A nanobody against a sensor histidine kinase, edit by edit

We begin with a 117-residue nanobody, modelled with its CDR loops and part of its framework against a mostly helical patch of a sensor histidine kinase from Betaproteobacteria. Every structure and outcome here is computed, and none is measured.

Here is the target: MNIRRNHLRRHWQAGEAGPLHRFGDVEVDLSRRIVSRGSVEIHLTQIEYRLLAVMLANSGKVLTHRYLIREVWGPGHSEQGHYLRIYVGRLRQKLEMDPTQPQHILTETGVGYRFQS

And here is the starting nanobody: QVQLVESGGGLVQPGGSLRLSCAASRSIFSSYVWGWYRQAPGKERESVASHGNDRYTYYADSVKGRFTISRDNAKNTVYLQMNSLKPEDTAVYYCTTFDLDTDEMSWGQGTQVTVSS

This is the structural model for those sequences.
Amino acid sequence: MNIRRNHLRRHWQAGEAGPLHRFGDVEVDLSRRIVSRGSVEIHLTQIEYRLLAVMLANSGKVLTHRYLIREVWGPGHSEQGHYLRIYVGRLRQKLEMDPTQPQHILTETGVGYRFQS
Amino acid sequence: QVQLVESGGGLVQPGGSLRLSCAASRSIFSSYVWGWYRQAPGKERESVASHGNDRYTYYADSVKGRFTISRDNAKNTVYLQMNSLKPEDTAVYYCTTFDLDTDEMSWGQGTQVTVSS
Repeated sequence: MNIRRNHLRRHWQAGEAGPLHRFGDVEVDLSRRIVSRGSVEIHLTQIEYRLLAVMLANSGKVLTHRYLIREVWGPGHSEQGHYLRIYVGRLRQKLEMDPTQPQHILTETGVGYRFQS
Repeated sequence: QVQLVESGGGLVQPGGSLRLSCAASRSIFSSYVWGWYRQAPGKERESVASHGNDRYTYYADSVKGRFTISRDNAKNTVYLQMNSLKPEDTAVYYCTTFDLDTDEMSWGQGTQVTVSS
């Protein structure tokens, strides 16, 4: 009986890249909403997590400020989107080995940001 | 809980100036961003200016060069100096704090600014 295999298949169909992501010393489990560094859980606020999740879903792509504001704050609440730069900095502080020389959460000057693993 | 009380609103002619003040019920430092929002009748609420603990300062394009946000930490007070006022600046102005650790915003009661001849 392959009940366990069918259960696992349903979980993978929920996401494009699967639920687990790794970069540097960071692990992100999108299905459980758990972020850890070296097996220590890292607390992210709701906005911090949403920003990270959008970036992970678009790994390698240049994401404009406007796109990120829309995805993180929604079309009806974009008036808070000017905080985007602050939240990117907070993610770097929590997740980069050296926040002043980010290796994963990258600035694309004049355009927006890009995530790379 | 932070309580915010605005003052300094009123009626002014086009080209005139006003200074808004907002006092907080207690000291706010670390993870908070001070801000001013405004809402005209029938319009969506919009951010006007914001000021954080780092070098973060934001101005909406519509007020840049005319409005200046500042604060006096000893008095737990933030100010909005509004120069060269236009009829389009007519709105209720709200003092805000945004807690970056909880993603929660606190609002004052608002003060009316009316710019008309």

Numbering runs sequentially along each chain, with no antibody scheme. The binder's CDR2 meets the target's H82, R85 and I86, while CDR3 reaches across Y83, Y87 and R90 to T45, Q46 and I47. Edits are always in the binder, and the residues they touch are the target's. Each mutant is built on, and compared with, the incumbent, the best design so far.

We start in CDR3 with F98L and D103N. F98 rests against Y83 and Y87. D103 lies against T45 and I47, hydrogen-bonding to T45, Y87 and the backbone of Q46 and I47. In this mutant, predicted recognition is far poorer. No reliable placement emerges. Asparagine lacks the charge that may anchor D103, though either edit could be responsible.

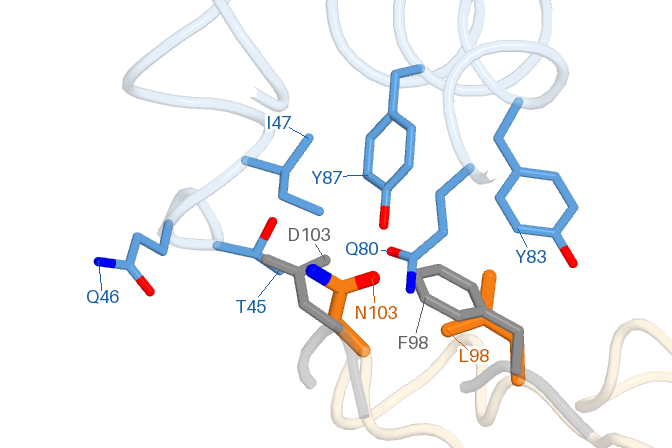
F98L and D103N on the incumbent's pose near T45, I47, Y83 and Y87, with old side chains gray, new ones orange and target residues blue. Dashes in these pictures mark polar contacts in a single prediction; the text counts only contacts that most of the models share.

Now take F98V alone, replacing that same ring beside Y83 and Y87. Modelled binding rises, and this becomes the incumbent. Valine touches only Y83, but the binder's V33 gains I86, its Y37 hydrogen-bonds to the E79 backbone, and its S47 to H82. A smaller side chain may let the neighbors settle closer.

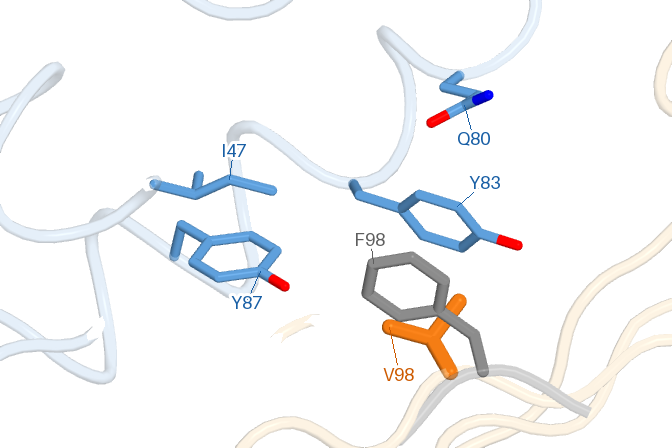
F98V beside the target's Y83 and Y87.

Next is Y58Q, where the CDR2 tyrosine leans on H82. In a word, the prediction is worse. Glutamine hydrogen-bonds to the H82 backbone, while the binder's Y56 loses its own bond there. That trade apparently cannot repay the loss of ring contact.

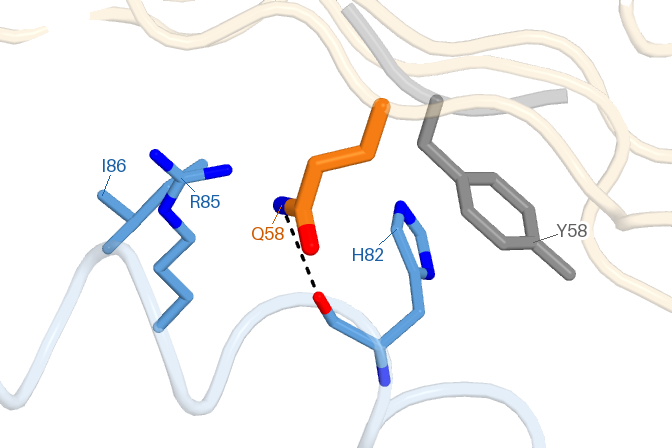
Y58Q beside the target's H82, R85 and I86.

S50F and D103V replace the serine that hydrogen-bonds to H82 and the aspartate at T45 and Y87. Computed recognition falls far below the incumbent's. The docking is uncertain, plausibly because neither new side chain can supply the old hydrogen bonds.

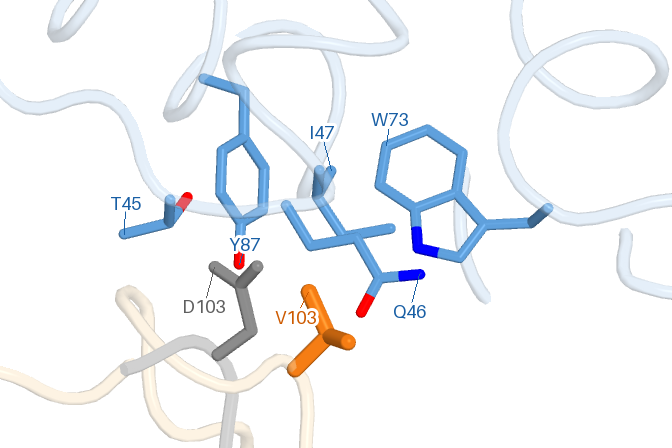
D103V near the target's T45, Q46, I47 and Y87.

D101F and D103W put rings in place of the salt bridge to R90 and the hydrogen bonds around T45. Binding drops sharply, per the model. There is no dependable pose to inspect, but bulky neutral groups seem poor substitutes for these carboxylates.

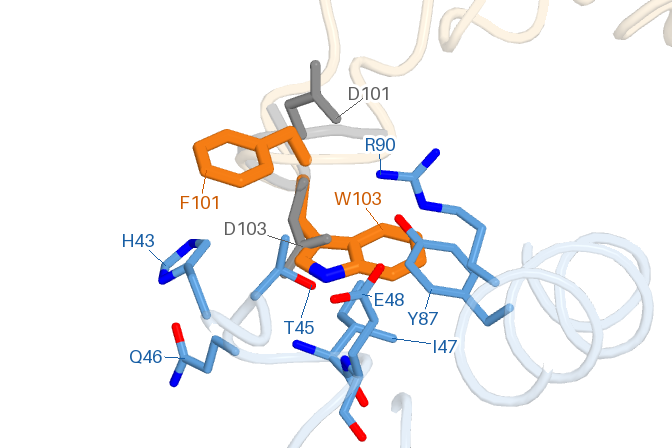
D101F and D103W on the incumbent's pose, near T45, I47, Y87 and R90.

With Y58I and T102N, we change the ring against H82 and a threonine that just grazes T45. The predicted verdict is much worse. Isoleucine touches H82 and R85, and asparagine still grazes T45. Despite some added packing elsewhere, the binder's R45 loses a salt bridge to E79, and its Y56 and L100 lose hydrogen bonds, which may explain the cost.

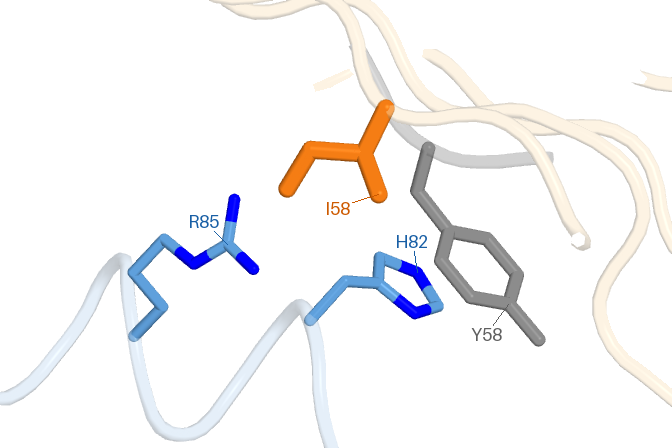
Y58I beside the target's H82 and R85.

Consider L100D with D103V. L100 nestles among I86, Y87 and R90, its backbone hydrogen-bonded to R90, while D103 holds the T45 region. Recognition is predicted to be far weaker. The binder finds no convincing seat, perhaps because charge lands on a greasy surface while leaving a polar one.

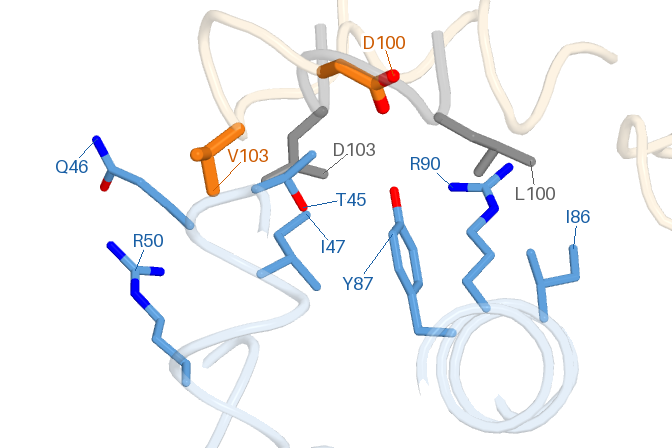
L100D and D103V near the target's T45, I47, I86, Y87 and R90.

D101T and T102I alter the salt bridge to R90 and the light touch on T45. Computed binding falls steeply. The nanobody sits differently, with its T101 against I86 and its I102 making no lasting contact. The salt bridge may have helped fix the orientation.

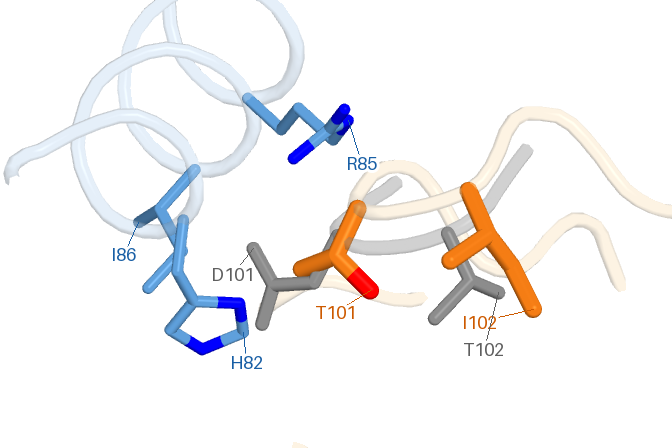
D101T and T102I near H82, R85 and I86, with the incumbent overlaid on the mutant's pose.

W34M in CDR1 and G52L in CDR2 change residues with no consistent target contact. My one-word summary of the prediction is better, and both edits carry forward. Leucine reaches I86, while methionine stays off the target. The binder's Y37 gains a hydrogen bond to Y83 and its R55 backbone one to R85, though Y56 loses its bond to H82. Covering hydrophobic I86 is a plausible benefit, but the two edits cannot be separated.

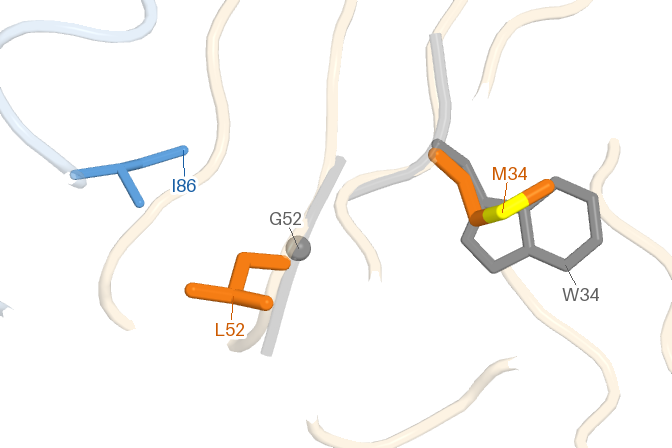
W34M and G52L, with the target's I86.

R55G strips the side chain from the residue whose backbone now bonds to R85. In this mutant, modelled recognition is poorer. Glycine makes no stable contact, and the binder's Y37 loses its bond to Y83. Added flexibility may keep the backbone from staying in place.

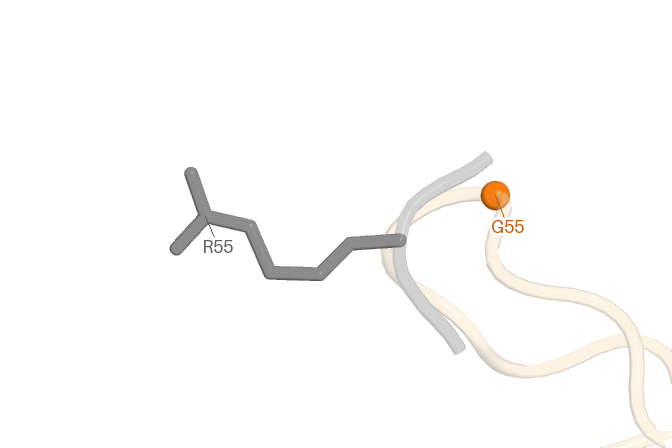
R55G, with the incumbent overlaid on the mutant's pose and no target residue near enough to draw.

Y58L and D101W replace the ring on H82 and the charge paired with R90. Predicted binding drops a long way. No trustworthy arrangement appears, and either the missing ring or the missing salt bridge could be why.

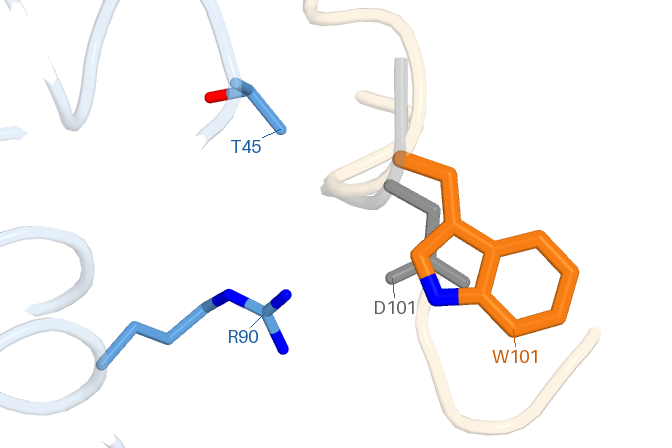
D101W near the target's T45 and R90.

Then come Y56E and D103V, replacing a tyrosine lying along R85 and I86 and the aspartate at T45. The computed answer is far worse. The pose is unresolved. Glutamate might in principle pair with R85, but any such benefit does not rescue this combination.

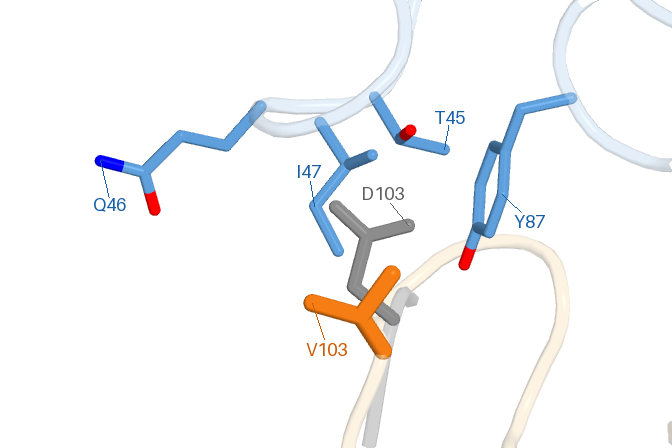
D103V on the incumbent's pose, near T45, Q46, I47 and Y87.

D101N and D103Y swap the partners of R90 and the T45 region for neutral, polar groups. Expected recognition is much poorer than the incumbent's. The model cannot place the binder with confidence, suggesting that polarity alone does not stand in for these aspartates.

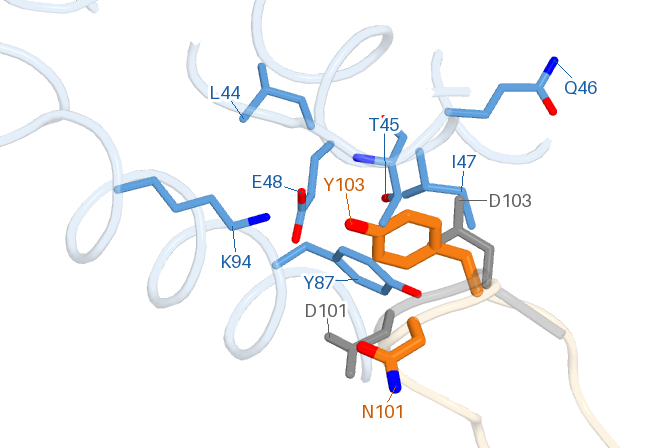
D101N and D103Y on the incumbent's pose, near T45, Q46, I47 and Y87.

Y56R changes just the tyrosine along R85 and I86. Binding falls heavily in the model. Arginine finds no lasting partner, and despite new packing elsewhere, the hydrogen bonds from the binder's Y37 to Y83 and from its R55 to R85 disappear. Losing the ring probably hurts, and a positive charge beside R85 may add repulsion.

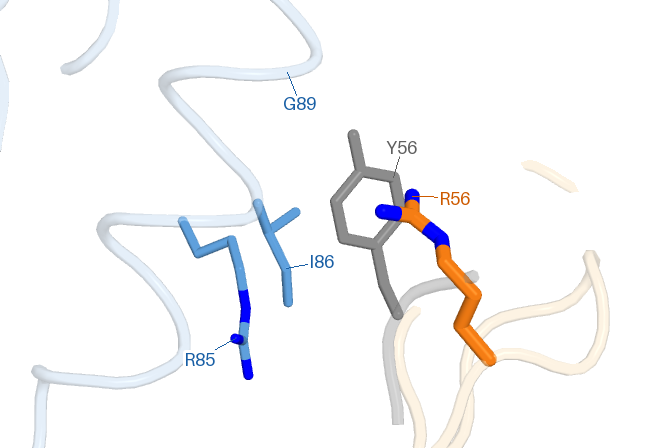
Y56R near the target's R85, I86 and G89.

F29S changes a CDR1 residue that stays off the target, and R55K the one whose backbone bonds to R85. In a word, the prediction is better, so this is the new incumbent. Serine also stays off the target, and lysine keeps the backbone bond. The contacts do not explain the gain or assign it to either edit.

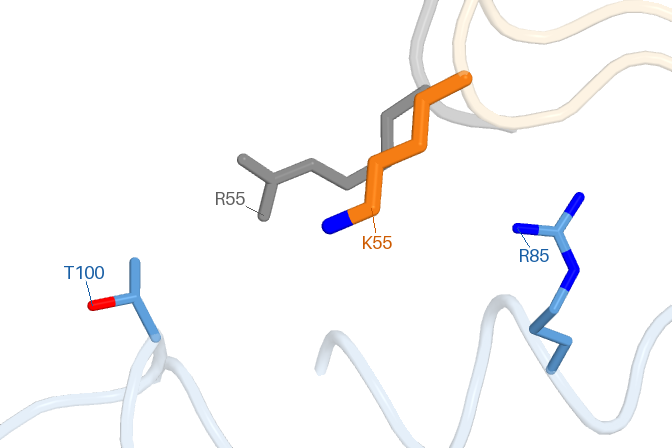
R55K near the target's R85 and T100.

L52Y and K55G replace the leucine on I86 and the lysine whose backbone meets R85. Here, predicted recognition is far poorer. No clear binding mode emerges. Glycine at 55 has already been costly alone, and tyrosine may also be too large for position 52.

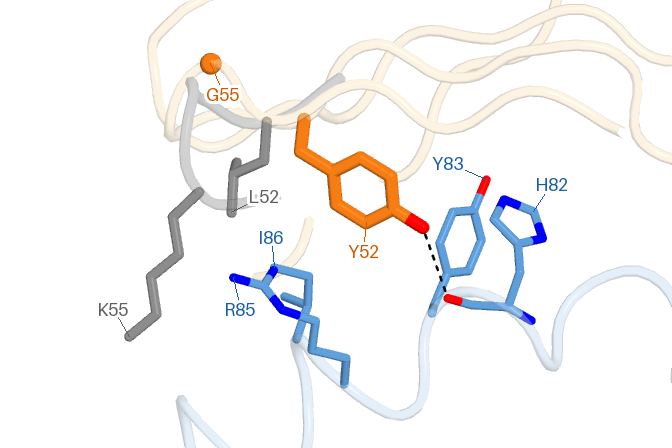
L52Y and K55G near the target's H82, Y83, R85 and I86.

K55S and D103F revisit the backbone contact with R85 and the hydrogen bonds around T45. Modelled binding drops sharply. Serine keeps the R85 bond, and phenylalanine touches I47, W73, Q80, Y83 and Y87. But the aspartate's hydrogen bonds vanish, the binder's L100 backbone switches from R90 to Y87, and its V33 and Y37 lose contacts. Broad packing seems not to make up for the polar network.

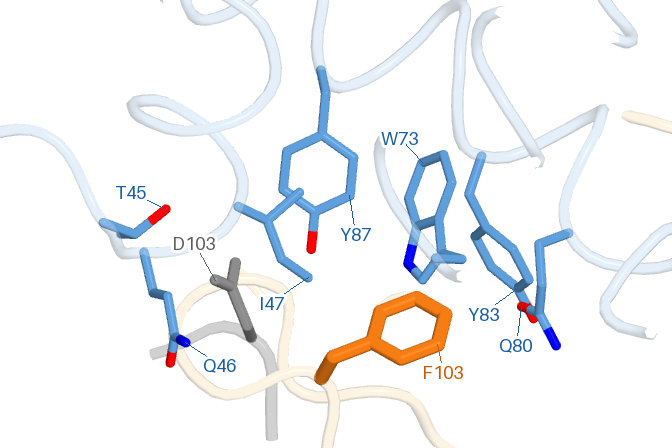
D103F among the target's T45, I47, W73, Q80, Y83 and Y87.

L100V shortens the leucine among I86, Y87 and R90. I would sum up the prediction as much worse. Valine retains Y87, R90 and the backbone hydrogen bond, but no longer reaches I86. Leucine's length appears to matter.

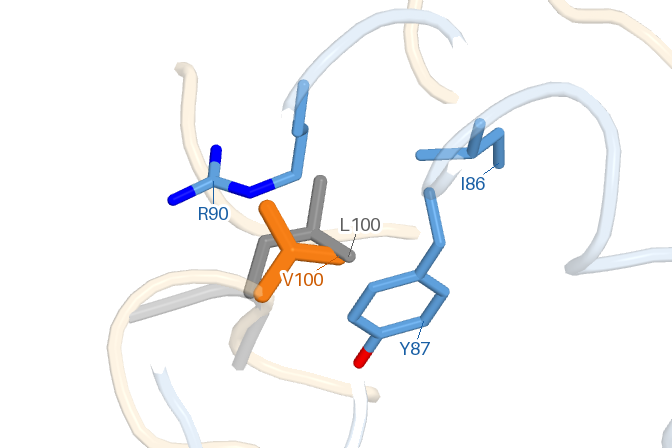
L100V beside the target's I86, Y87 and R90.

The best design overall therefore carries F29S, W34M, G52L, R55K and F98V. It has a confidently modelled interface and is predicted to bind far better than the start.

Here is its sequence: QVQLVESGGGLVQPGGSLRLSCAASRSISSSYVMGWYRQAPGKERESVASHLNDKYTYYADSVKGRFTISRDNAKNTVYLQMNSLKPEDTAVYYCTTVDLDTDEMSWGQGTQVTVSS

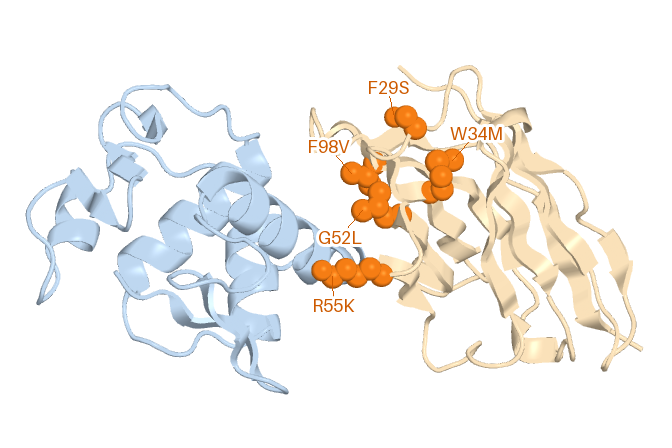
The final complex, with the target pale blue, the binder pale orange and side chains that differ from the start as orange spheres.

So what does this target want? The predictions favor hydrophobic cover for its Y83, I86 and Y87, sized to fit: valine at the binder's 33 and 98, and leucine at 52 and 100. They favor tyrosines at 56, along R85 and I86, and at 58, against H82, with the binder's S50 hydrogen-bonding to H82 and its Y37 to the E79 backbone. At 55, lysine or arginine supports a backbone bond to R85.

They also favor aspartate at 101, paired with R90, and at 103, bonded to T45, Y87 and the Q46 and I47 backbone. Every mutant lacking either is predicted to bind far worse, although each carries a second edit. On this evidence, avoid neutralizing those aspartates, shortening L100, putting glycine at 55, or giving up the tyrosines at 56 and 58.